Substitutions in a minibinder against esterase YqiA

The target is esterase YqiA from Gammaproteobacteria.

Target sequence: MQYVVIYLHGFLSSPQSQKATQTLEFVRANYPNLAIEIPQLANYPHEAVKNIELCIAKHKGKKLRFIGSSLGGFLSTYMVEKYSGKAVLINPAVRPFELLGDFLGEHINPYTGQPFLLENSHIEELRQLDTPTLDPKSDYWVLLQTADETLDYRQAETKYQDYKVTIEQGGDHSFQDFQRFLPDIFRFLLQD

Starting binder sequence: MDWLEALLKILRSMMIEVFEKMKNSDSDEDSKDLEELFEILQKMYIKISRILKKERKKEEKKN

The two are predicted to dock like this:
Amino acid sequence: MQYVVIYLHGFLSSPQSQKATQTLEFVRANYPNLAIEIPQLANYPHEAVKNIELCIAKHKGKKLRFIGSSLGGFLSTYMVEKYSGKAVLINPAVRPFELLGDFLGEHINPYTGQPFLLENSHIEELRQLDTPTLDPKSDYWVLLQTADETLDYRQAETKYQDYKVTIEQGGDHSFQDFQRFLPDIFRFLLQD
Amino acid sequence: MDWLEALLKILRSMMIEVFEKMKNSDSDEDSKDLEELFEILQKMYIKISRILKKERKKEEKKN
Repeated sequence: MQYVVIYLHGFLSSPQSQKATQTLEFVRANYPNLAIEIPQLANYPHEAVKNIELCIAKHKGKKLRFIGSSLGGFLSTYMVEKYSGKAVLINPAVRPFELLGDFLGEHINPYTGQPFLLENSHIEELRQLDTPTLDPKSDYWVLLQTADETLDYRQAETKYQDYKVTIEQGGDHSFQDFQRFLPDIFRFLLQD
Repeated sequence: MDWLEALLKILRSMMIEVFEKMKNSDSDEDSKDLEELFEILQKMYIKISRILKKERKKEEKKN
């Protein structure tokens, strides 16, 4: 029917990242009438949620479809569980609030040049977005590369075991050769 | 500890510079090389951030 695809980038990333850019170019070339949103997510979790909810509100009445990478995968799952829909998750973070403590302190987003300060309160913001159980009616496709040096892919394999999971040997956290999957990703997302 | 902080500072600057070069690249081949370099720098940034956190925990236990 009518869909909106919302691409959610990861930590220290941007709509100008390679995977986001490849996704937008693919849509423009193959689905020119498809609504697609690739918002710049705020560096802080609750603000990032507000960015996503504005995208959702602009497309009231459309079926929600997410593509989420890393932290964006964690946020995509939160959105599907809250608002219904389908998501493709690329090397998703499962419990990022257990890892964010490694990154407390000052950072600069290399795409935007914006400085920001991660504090313990932001870890708690992420924890509030956890989805410890998933609705059986939700529909996920999880793409994992086993050599992901940042995240343990087995956490995602376990969390999403009752859904579609593709595991490639090798690769890395960026998900090497991502664009190979774009045709299949959109066939999955653009159906009920 | 100070050397790890210095490395993170350098990596932030390098990532910003590489991204600016990517935006201004006229060649698909040059853009691909810069994208690969950017990914390497991000991996280093994440790794060093985690090492720095471990070192700070060691220092906190000594107090």

All structures and effects on binding below are a prediction model's plausible estimates, not measurements.

1. The first candidate makes two substitutions in the binder, E35Q and E39Q, and computed binding goes down. In the starting design, both sit on the second helix, where Glu35 hydrogen bonds to the target's Gln18 and Glu39 to its Gln176. Glutamine removes the like-charge pairing of Glu39 with the target's Asp172, which sounds helpful, but the candidate cannot be placed reliably, and the two substitutions cannot be judged separately. The starting design remains the reference, the best so far and the parent of the next candidate.

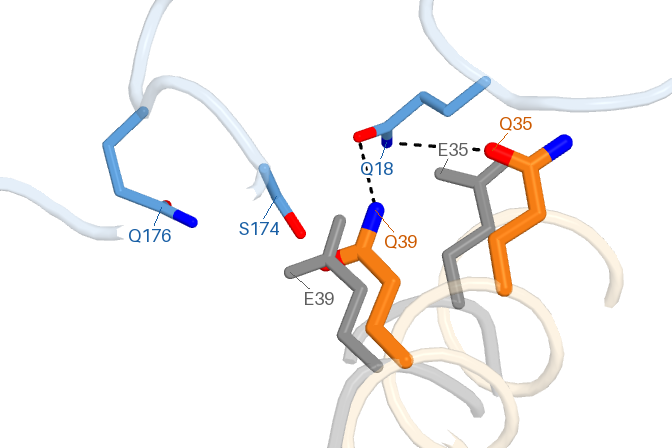
E35Q and E39Q with the target's Gln18, Ser174 and Gln176, showing old side chains in gray, new ones in orange and target residues in blue. Here and below, any dashes link polar atoms that lie close in one sampled model; the description keeps to bonds found in a majority of the models.

2. F38K is predicted to diminish binding sharply. The binder's Phe38, on the second helix, lies against the target's Pro110 and Tyr111, two rings in a loop that suit an aromatic partner. With lysine, the model finds no dependable binding mode. A flexible, charged side chain is probably a poor cover for this largely nonpolar patch.

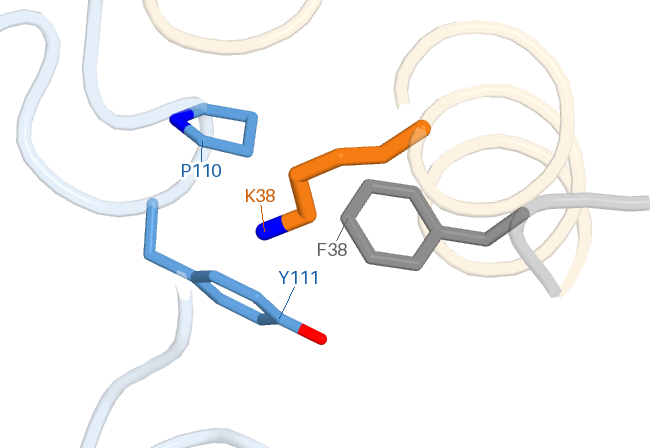
F38K beside the target's Pro110 and Tyr111.

3. With K43H, computed binding goes far down. The binder's Lys43 rests against the target's Glu149 and Asp172 and forms a salt bridge with the latter. Histidine is shorter and mostly neutral, so it plausibly offers these acids neither the reach nor the charge of lysine, though the candidate's placement is too uncertain to show this.

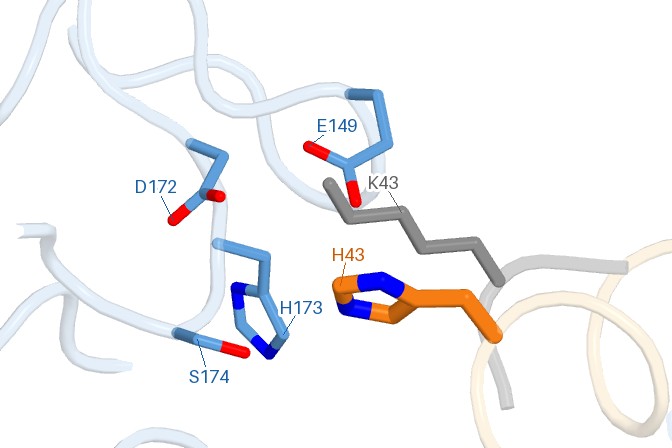
K43H with the target's Glu149, Asp172, His173 and Ser174.

4. R50E brings a large drop in predicted binding. Further along the second helix, the binder's Arg50 forms a salt bridge with the target's Asp102 and a hydrogen bond to the backbone of its Thr150. No trustworthy complex emerges with glutamate. The likely cause is charge reversal, which turns attraction to Asp102 into repulsion.

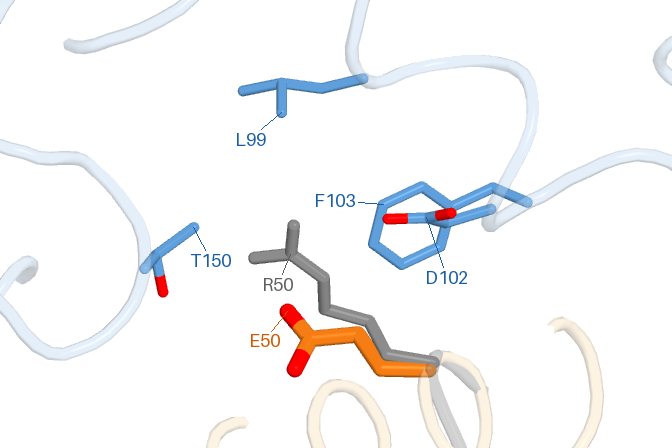
R50E, overlaid on the reference pose, with the target's Leu99, Asp102, Phe103 and Thr150.

5. E35K sends computed binding steeply down. The binder's Glu35 touches the target's Gln18 and hydrogen bonds to it, whereas the lysine candidate has no well-defined position on the target. Lysine is longer, positive and unable to accept a hydrogen bond, and any of these differences could matter. The reference stays unchanged.

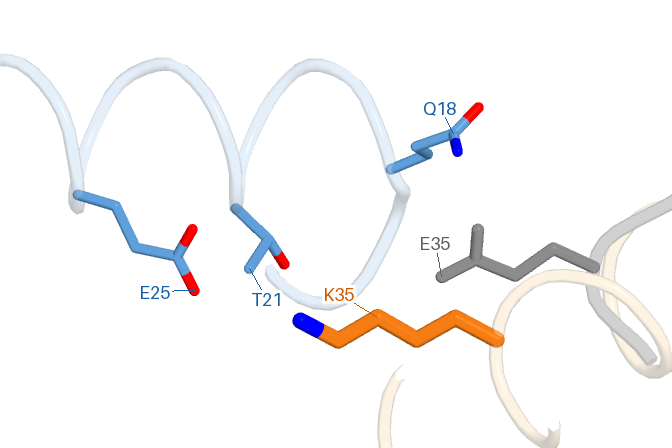
E35K near the target's Gln18, Thr21 and Glu25.

6. Together, I16M and K43Y are predicted to diminish binding greatly. Ile16, on the binder's first helix, contacts the target's Pro110, while Lys43 pairs with the target's Asp172. The new arrangement is uncertain. Methionine keeps position 16 nonpolar, but tyrosine removes the charge at 43, which echoes candidate 3 and makes it the likelier culprit. A cost from methionine cannot be excluded.

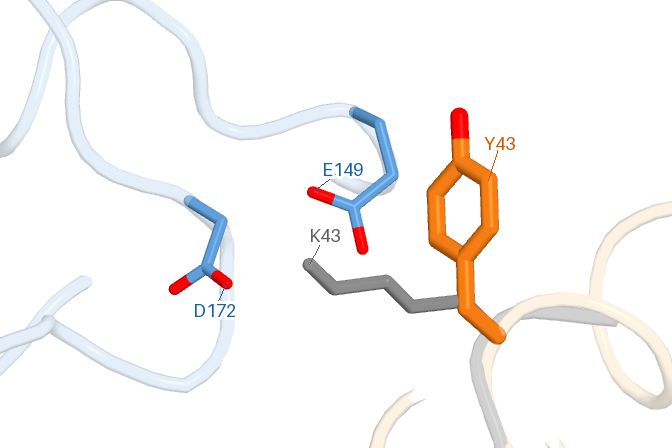
K43Y, superimposed on the reference pose, with the target's Glu149 and Asp172.

7. The next candidate combines R12L and F19E, and computed binding goes down by a wide margin. Both are on the binder's first helix, where Arg12 leans on the target's Ile108 and Phe19 on its Gln16 and Tyr111. The model cannot settle on a complex. Leucine seems a reasonable neighbor for isoleucine, while glutamate puts a charge where a ring was, but neither substitution is tested alone.

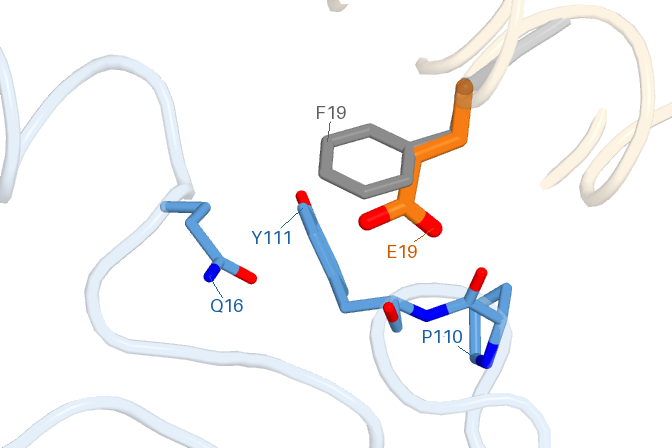
F19E, overlaid on the reference pose, with the target's Gln16, Pro110 and Tyr111.

8. M22I is predicted to boost binding greatly. Neither methionine nor isoleucine at this position on the binder's first helix makes lasting contact with the target. Elsewhere, the binder's Glu39 gains a hydrogen bond to the target's Ser174, and its Glu35 loses close contact with the target's Gln18. These shifts do not explain so large a gain. The stiffer, branched side chain may affect how the binder's helices fit together, but that is conjecture. This candidate becomes the reference.

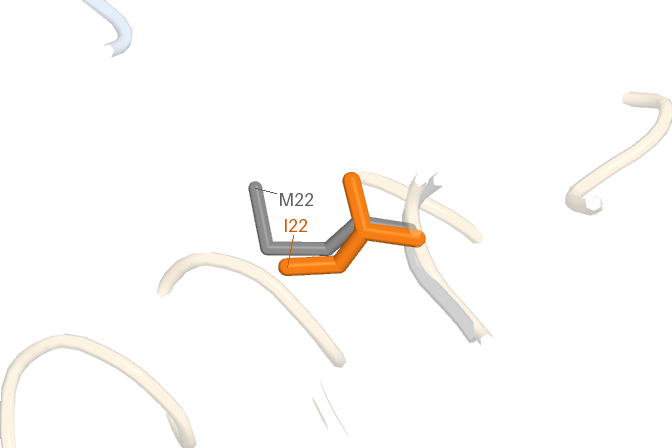
M22I, with no target residue near enough to be drawn.

9. With S49Y, R50K, K53N and K57R, all on the binder's second helix, computed binding goes up. Ser49 touched only the target's Phe103, whereas Tyr49 also lies against its His107 and hydrogen bonds to the backbone of Leu104 and Glu106. Lys50 gives up arginine's salt bridge to the target's Asp102 and hydrogen bond to Thr150, resting instead against Asp102 and Phe103. Asn53 keeps lysine's contact with Asp102 and adds hydrogen bonds to the target backbone at Asp102 and Leu104. Arg57 forms a salt bridge with Asp102, where Lys57 had no consistent partner. The target's acid thus keeps a positive partner while nearby backbone groups gain polar ones, which may account for the gain, though no single substitution can be credited. All four enter the reference.

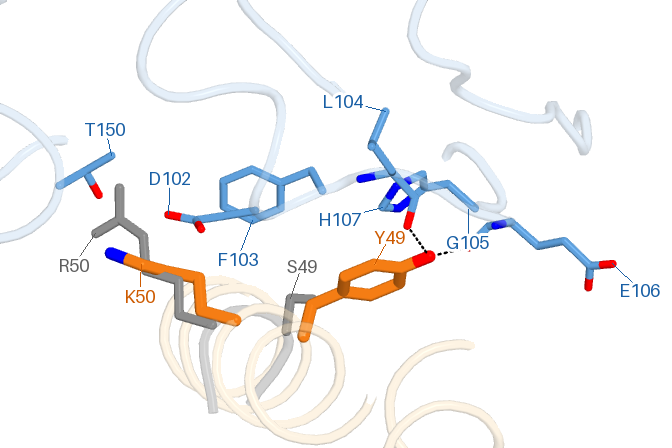
S49Y and R50K with the target's residues Asp102 through His107 and Thr150.

10. K43R is predicted to diminish binding. Like lysine, the binder's Arg43 forms a salt bridge with the target's Asp172 and touches its Glu149, but it no longer fits closely against Asp172. Positive charge alone is apparently not enough, and the slimmer tip of lysine may suit this spot better than a broad guanidinium group. Lys43 stays.

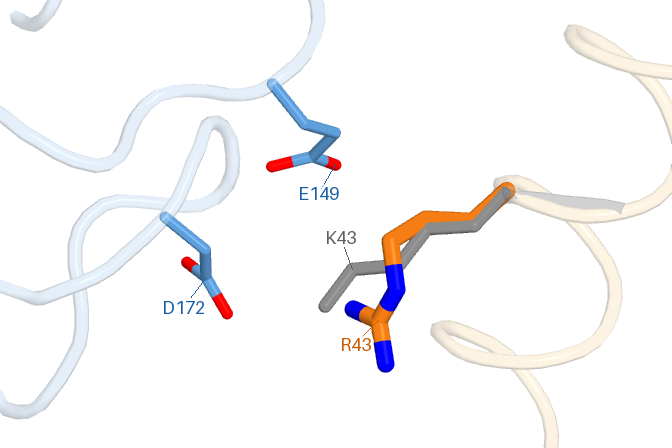
K43R with the target's Glu149 and Asp172.

11. R12K, F38G, K50A and N53F together take computed binding far down. The binder's Arg12, which in the current reference also hydrogen bonds to the backbone of the target's Glu106, becomes a lysine that only grazes Glu106 and Ile108. Gly38 leaves the target's Pro110 and Tyr111 without their phenylalanine partner, and Ala50 loses Asp102 and hardly reaches Phe103. Phe53 lies against the target's Gly101 and Asp102 but cannot make asparagine's hydrogen bonds. Contacts along the binder's first helix also rearrange, with Met15 and Ile16 leaving the target's Pro110. The losses are too widespread to blame on one substitution.

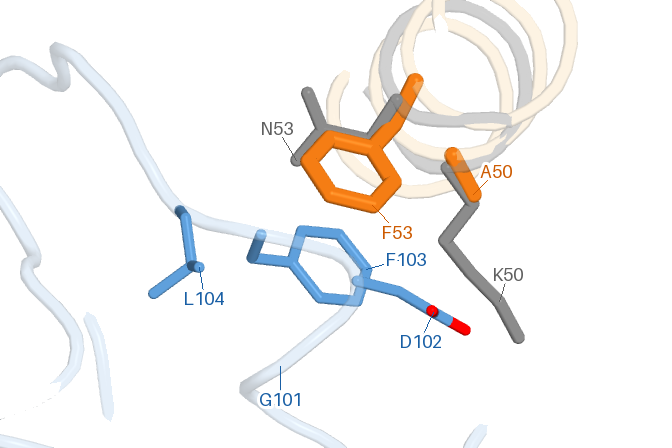
K50A and N53F with the target's Gly101, Asp102, Phe103 and Leu104.

12. F38K, now made in the current reference, again produces a steep fall in predicted binding. This time the contacts are readable: the binder's Lys38 hydrogen bonds to the target's Tyr111, but phenylalanine's snug fit against Pro110 and Tyr111 is gone. The binder's Phe19 trades the target's Gln16 for Pro110, its Ile16 loses Pro110, and its Tyr49 loses the bond to the target's Leu104. A hydrogen bond seems poor compensation for the nonpolar contact.

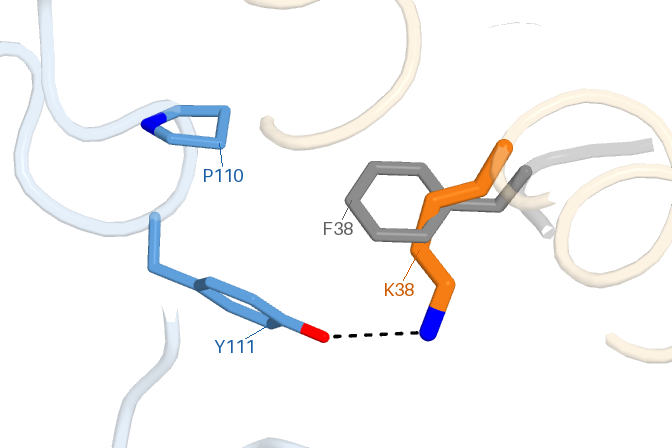
F38K with the target's Pro110 and Tyr111.

13. Pairing R12Q with E35Q is predicted to boost binding. The binder's Gln12 stays against the target's Ile108 but drops arginine's hydrogen bond to the Glu106 backbone. Gln35 touches the target's Gln18, as Glu35 does again in the current reference. The binder's Tyr49 also loses its bond to the target's Leu104 backbone, so the contacts do not explain the improvement. Since E35Q appears here too, suspicion for candidate 1 shifts toward E39Q. Both substitutions are carried into the new reference.

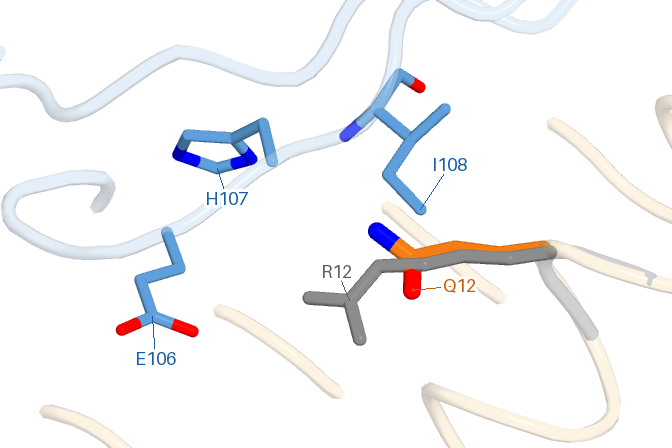
R12Q with the target's Glu106, His107 and Ile108.

14. For F19Y, F38Y, Y45H and R56K, computed binding goes down heavily. In the reference, the binder's Phe19 and Phe38 flank the target's Tyr111, its Tyr45 contacts the target's Leu12 and His107 and hydrogen bonds to the latter, and its Arg56 just brushes the target's Leu104. The candidate has no reliable placement. The added hydroxyls may crowd the patch around Tyr111, or histidine may be too short to replace Tyr45, but these possibilities cannot be separated.

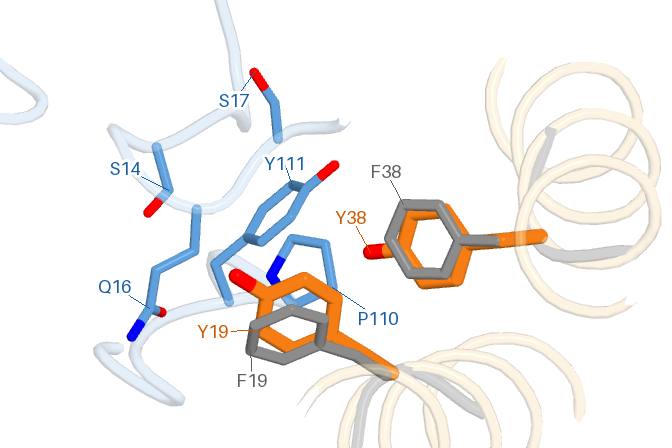
F19Y and F38Y, laid onto the reference pose, with the target's Ser14, Gln16, Ser17, Pro110 and Tyr111.

15. E39Q on its own is predicted to diminish binding markedly. The binder's Glu39 hydrogen bonds to the target's Gln176 despite lying near the like charge of Asp172. Gln39 keeps no regular contact with the target, and the binder's Lys50 also slips off the target's Asp102. The carboxylate's hydrogen bond appears to be worth more than relief from the repulsion, a reading consistent with candidate 1.

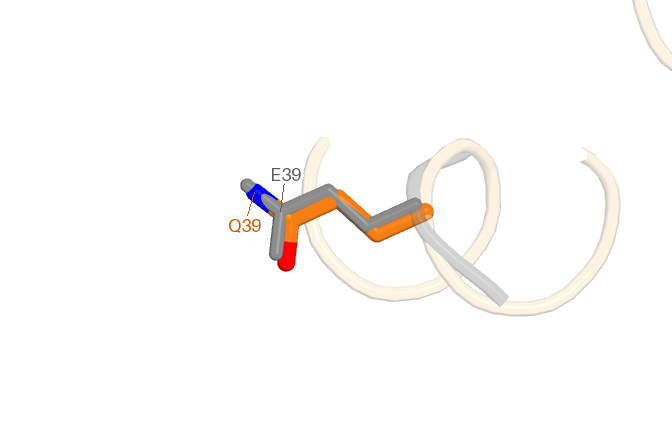
E39Q, with the reference binder laid onto the new pose and no target residue close enough to be drawn.

16. Computed binding goes down with F19A, Q42L, K43R and K62R. The binder's Ala19 touches the target's Pro110 and Tyr111 but loses Gln16. Leu42 settles against the target's Leu12, which Gln42 only skimmed. Arg43 forms salt bridges with both Glu149 and Asp172 on the target, and position 62 stays clear of the interface. The binder's Lys23 gains a hydrogen bond to the target's Tyr111 backbone, but its Asp28 approaches the like charge of the target's Glu25, and its Glu39 leaves Gln176 and Asp172. The new contacts seemingly fail to offset the losses, although the individual effects are unknown.

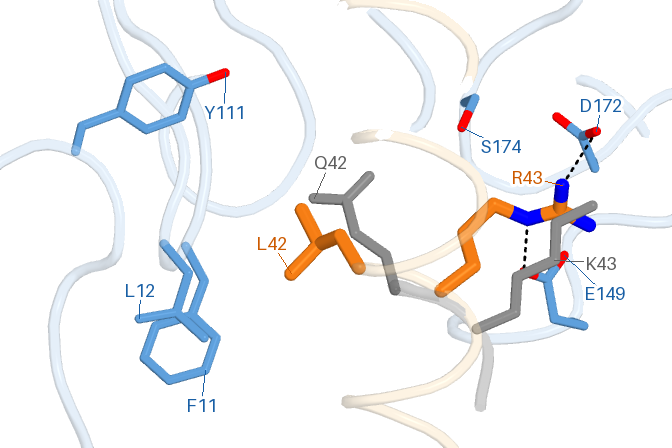
Q42L and K43R with the target's Phe11, Leu12, Tyr111, Glu149, Asp172 and Ser174.

17. Q12K, F19Y, E39L and K43N yield a large decline in predicted binding. The binder's Lys12 and Tyr19 keep their predecessors' target partners, Ile108 for the first and Gln16 and Tyr111 for the second. Leu39, however, loses the hydrogen bond to the target's Gln176 and only grazes Gln18, while Asn43 loses the Asp172 salt bridge and scarcely reaches Glu149. New hydrogen bonds from the binder's Gln35 and Gln42 to the target's Gln18 and Leu12 backbone do not make up the difference. Candidates 3 and 15 suggest that positions 39 and 43 bear much of the cost.

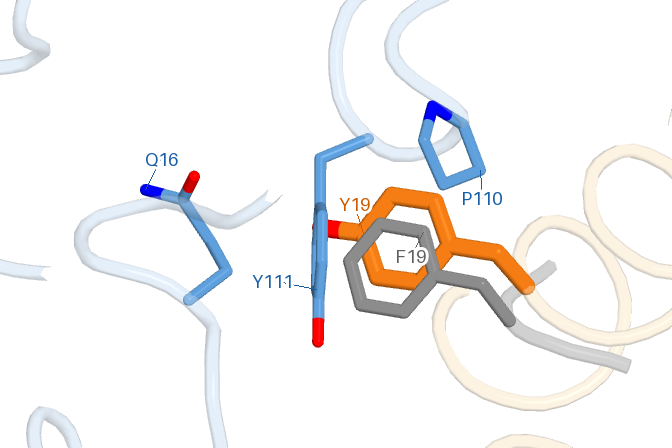
F19Y with the target's Gln16, Pro110 and Tyr111.

18. I16R, Q35F, F38Y and N53D are predicted to diminish binding severely. In the reference, the binder's Ile16 and Phe38 meet the target's Pro110, its Gln35 meets Gln18, and its Asn53 bonds to the target backbone at Asp102 and Leu104. The new complex is too uncertain to read. Arginine brings charge to a nonpolar contact, and aspartate puts an acid beside Asp102 while removing a hydrogen bond donor. Either could hurt, as could the bulkier side chains at 35 and 38.

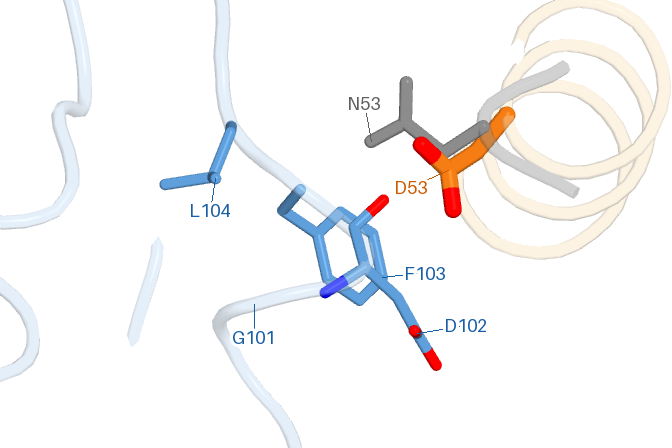
N53D with the target's Gly101, Asp102, Phe103 and Leu104.

The best design overall is candidate 13, which carries R12Q, M22I, E35Q, S49Y, R50K, K53N and K57R. Its interface is modelled with confidence, and its computed binding is far above that of the starting design.

Final binder sequence: MDWLEALLKILQSMMIEVFEKIKNSDSDEDSKDLQELFEILQKMYIKIYKILNKERRKEEKKN

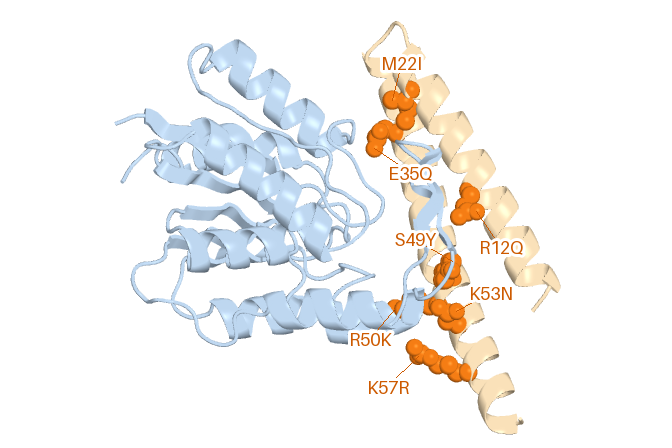
The final complex, with the target in pale blue, the binder in pale orange and side chains that differ from the start as orange spheres.

The predictions favor a binder that covers the target's Pro110 and Tyr111 with nonpolar side chains, chiefly Phe38, accompanied by Met15, Ile16 and Phe19. Around the target's Asp172 and Gln176, they favor lysine at binder position 43, ahead even of arginine, and glutamate at 39 despite the neighboring acid.

Along the target's stretch from Asp102 to His107, the favored binder offers Tyr45, Ile46 and Tyr49 to the rings of Phe103 and His107, Asn53 to the backbone, and Lys50 and Arg57 to Asp102. The residues at 49, 50, 53 and 57 are supported as a group, and the glutamines at 12 and 35 as a pair. Isoleucine at 22 is strongly favored although it lies away from the target.

In the binder, the predictions argue against lysine at 35 or 38, an acid at 50, and removing the charge at 39 or 43.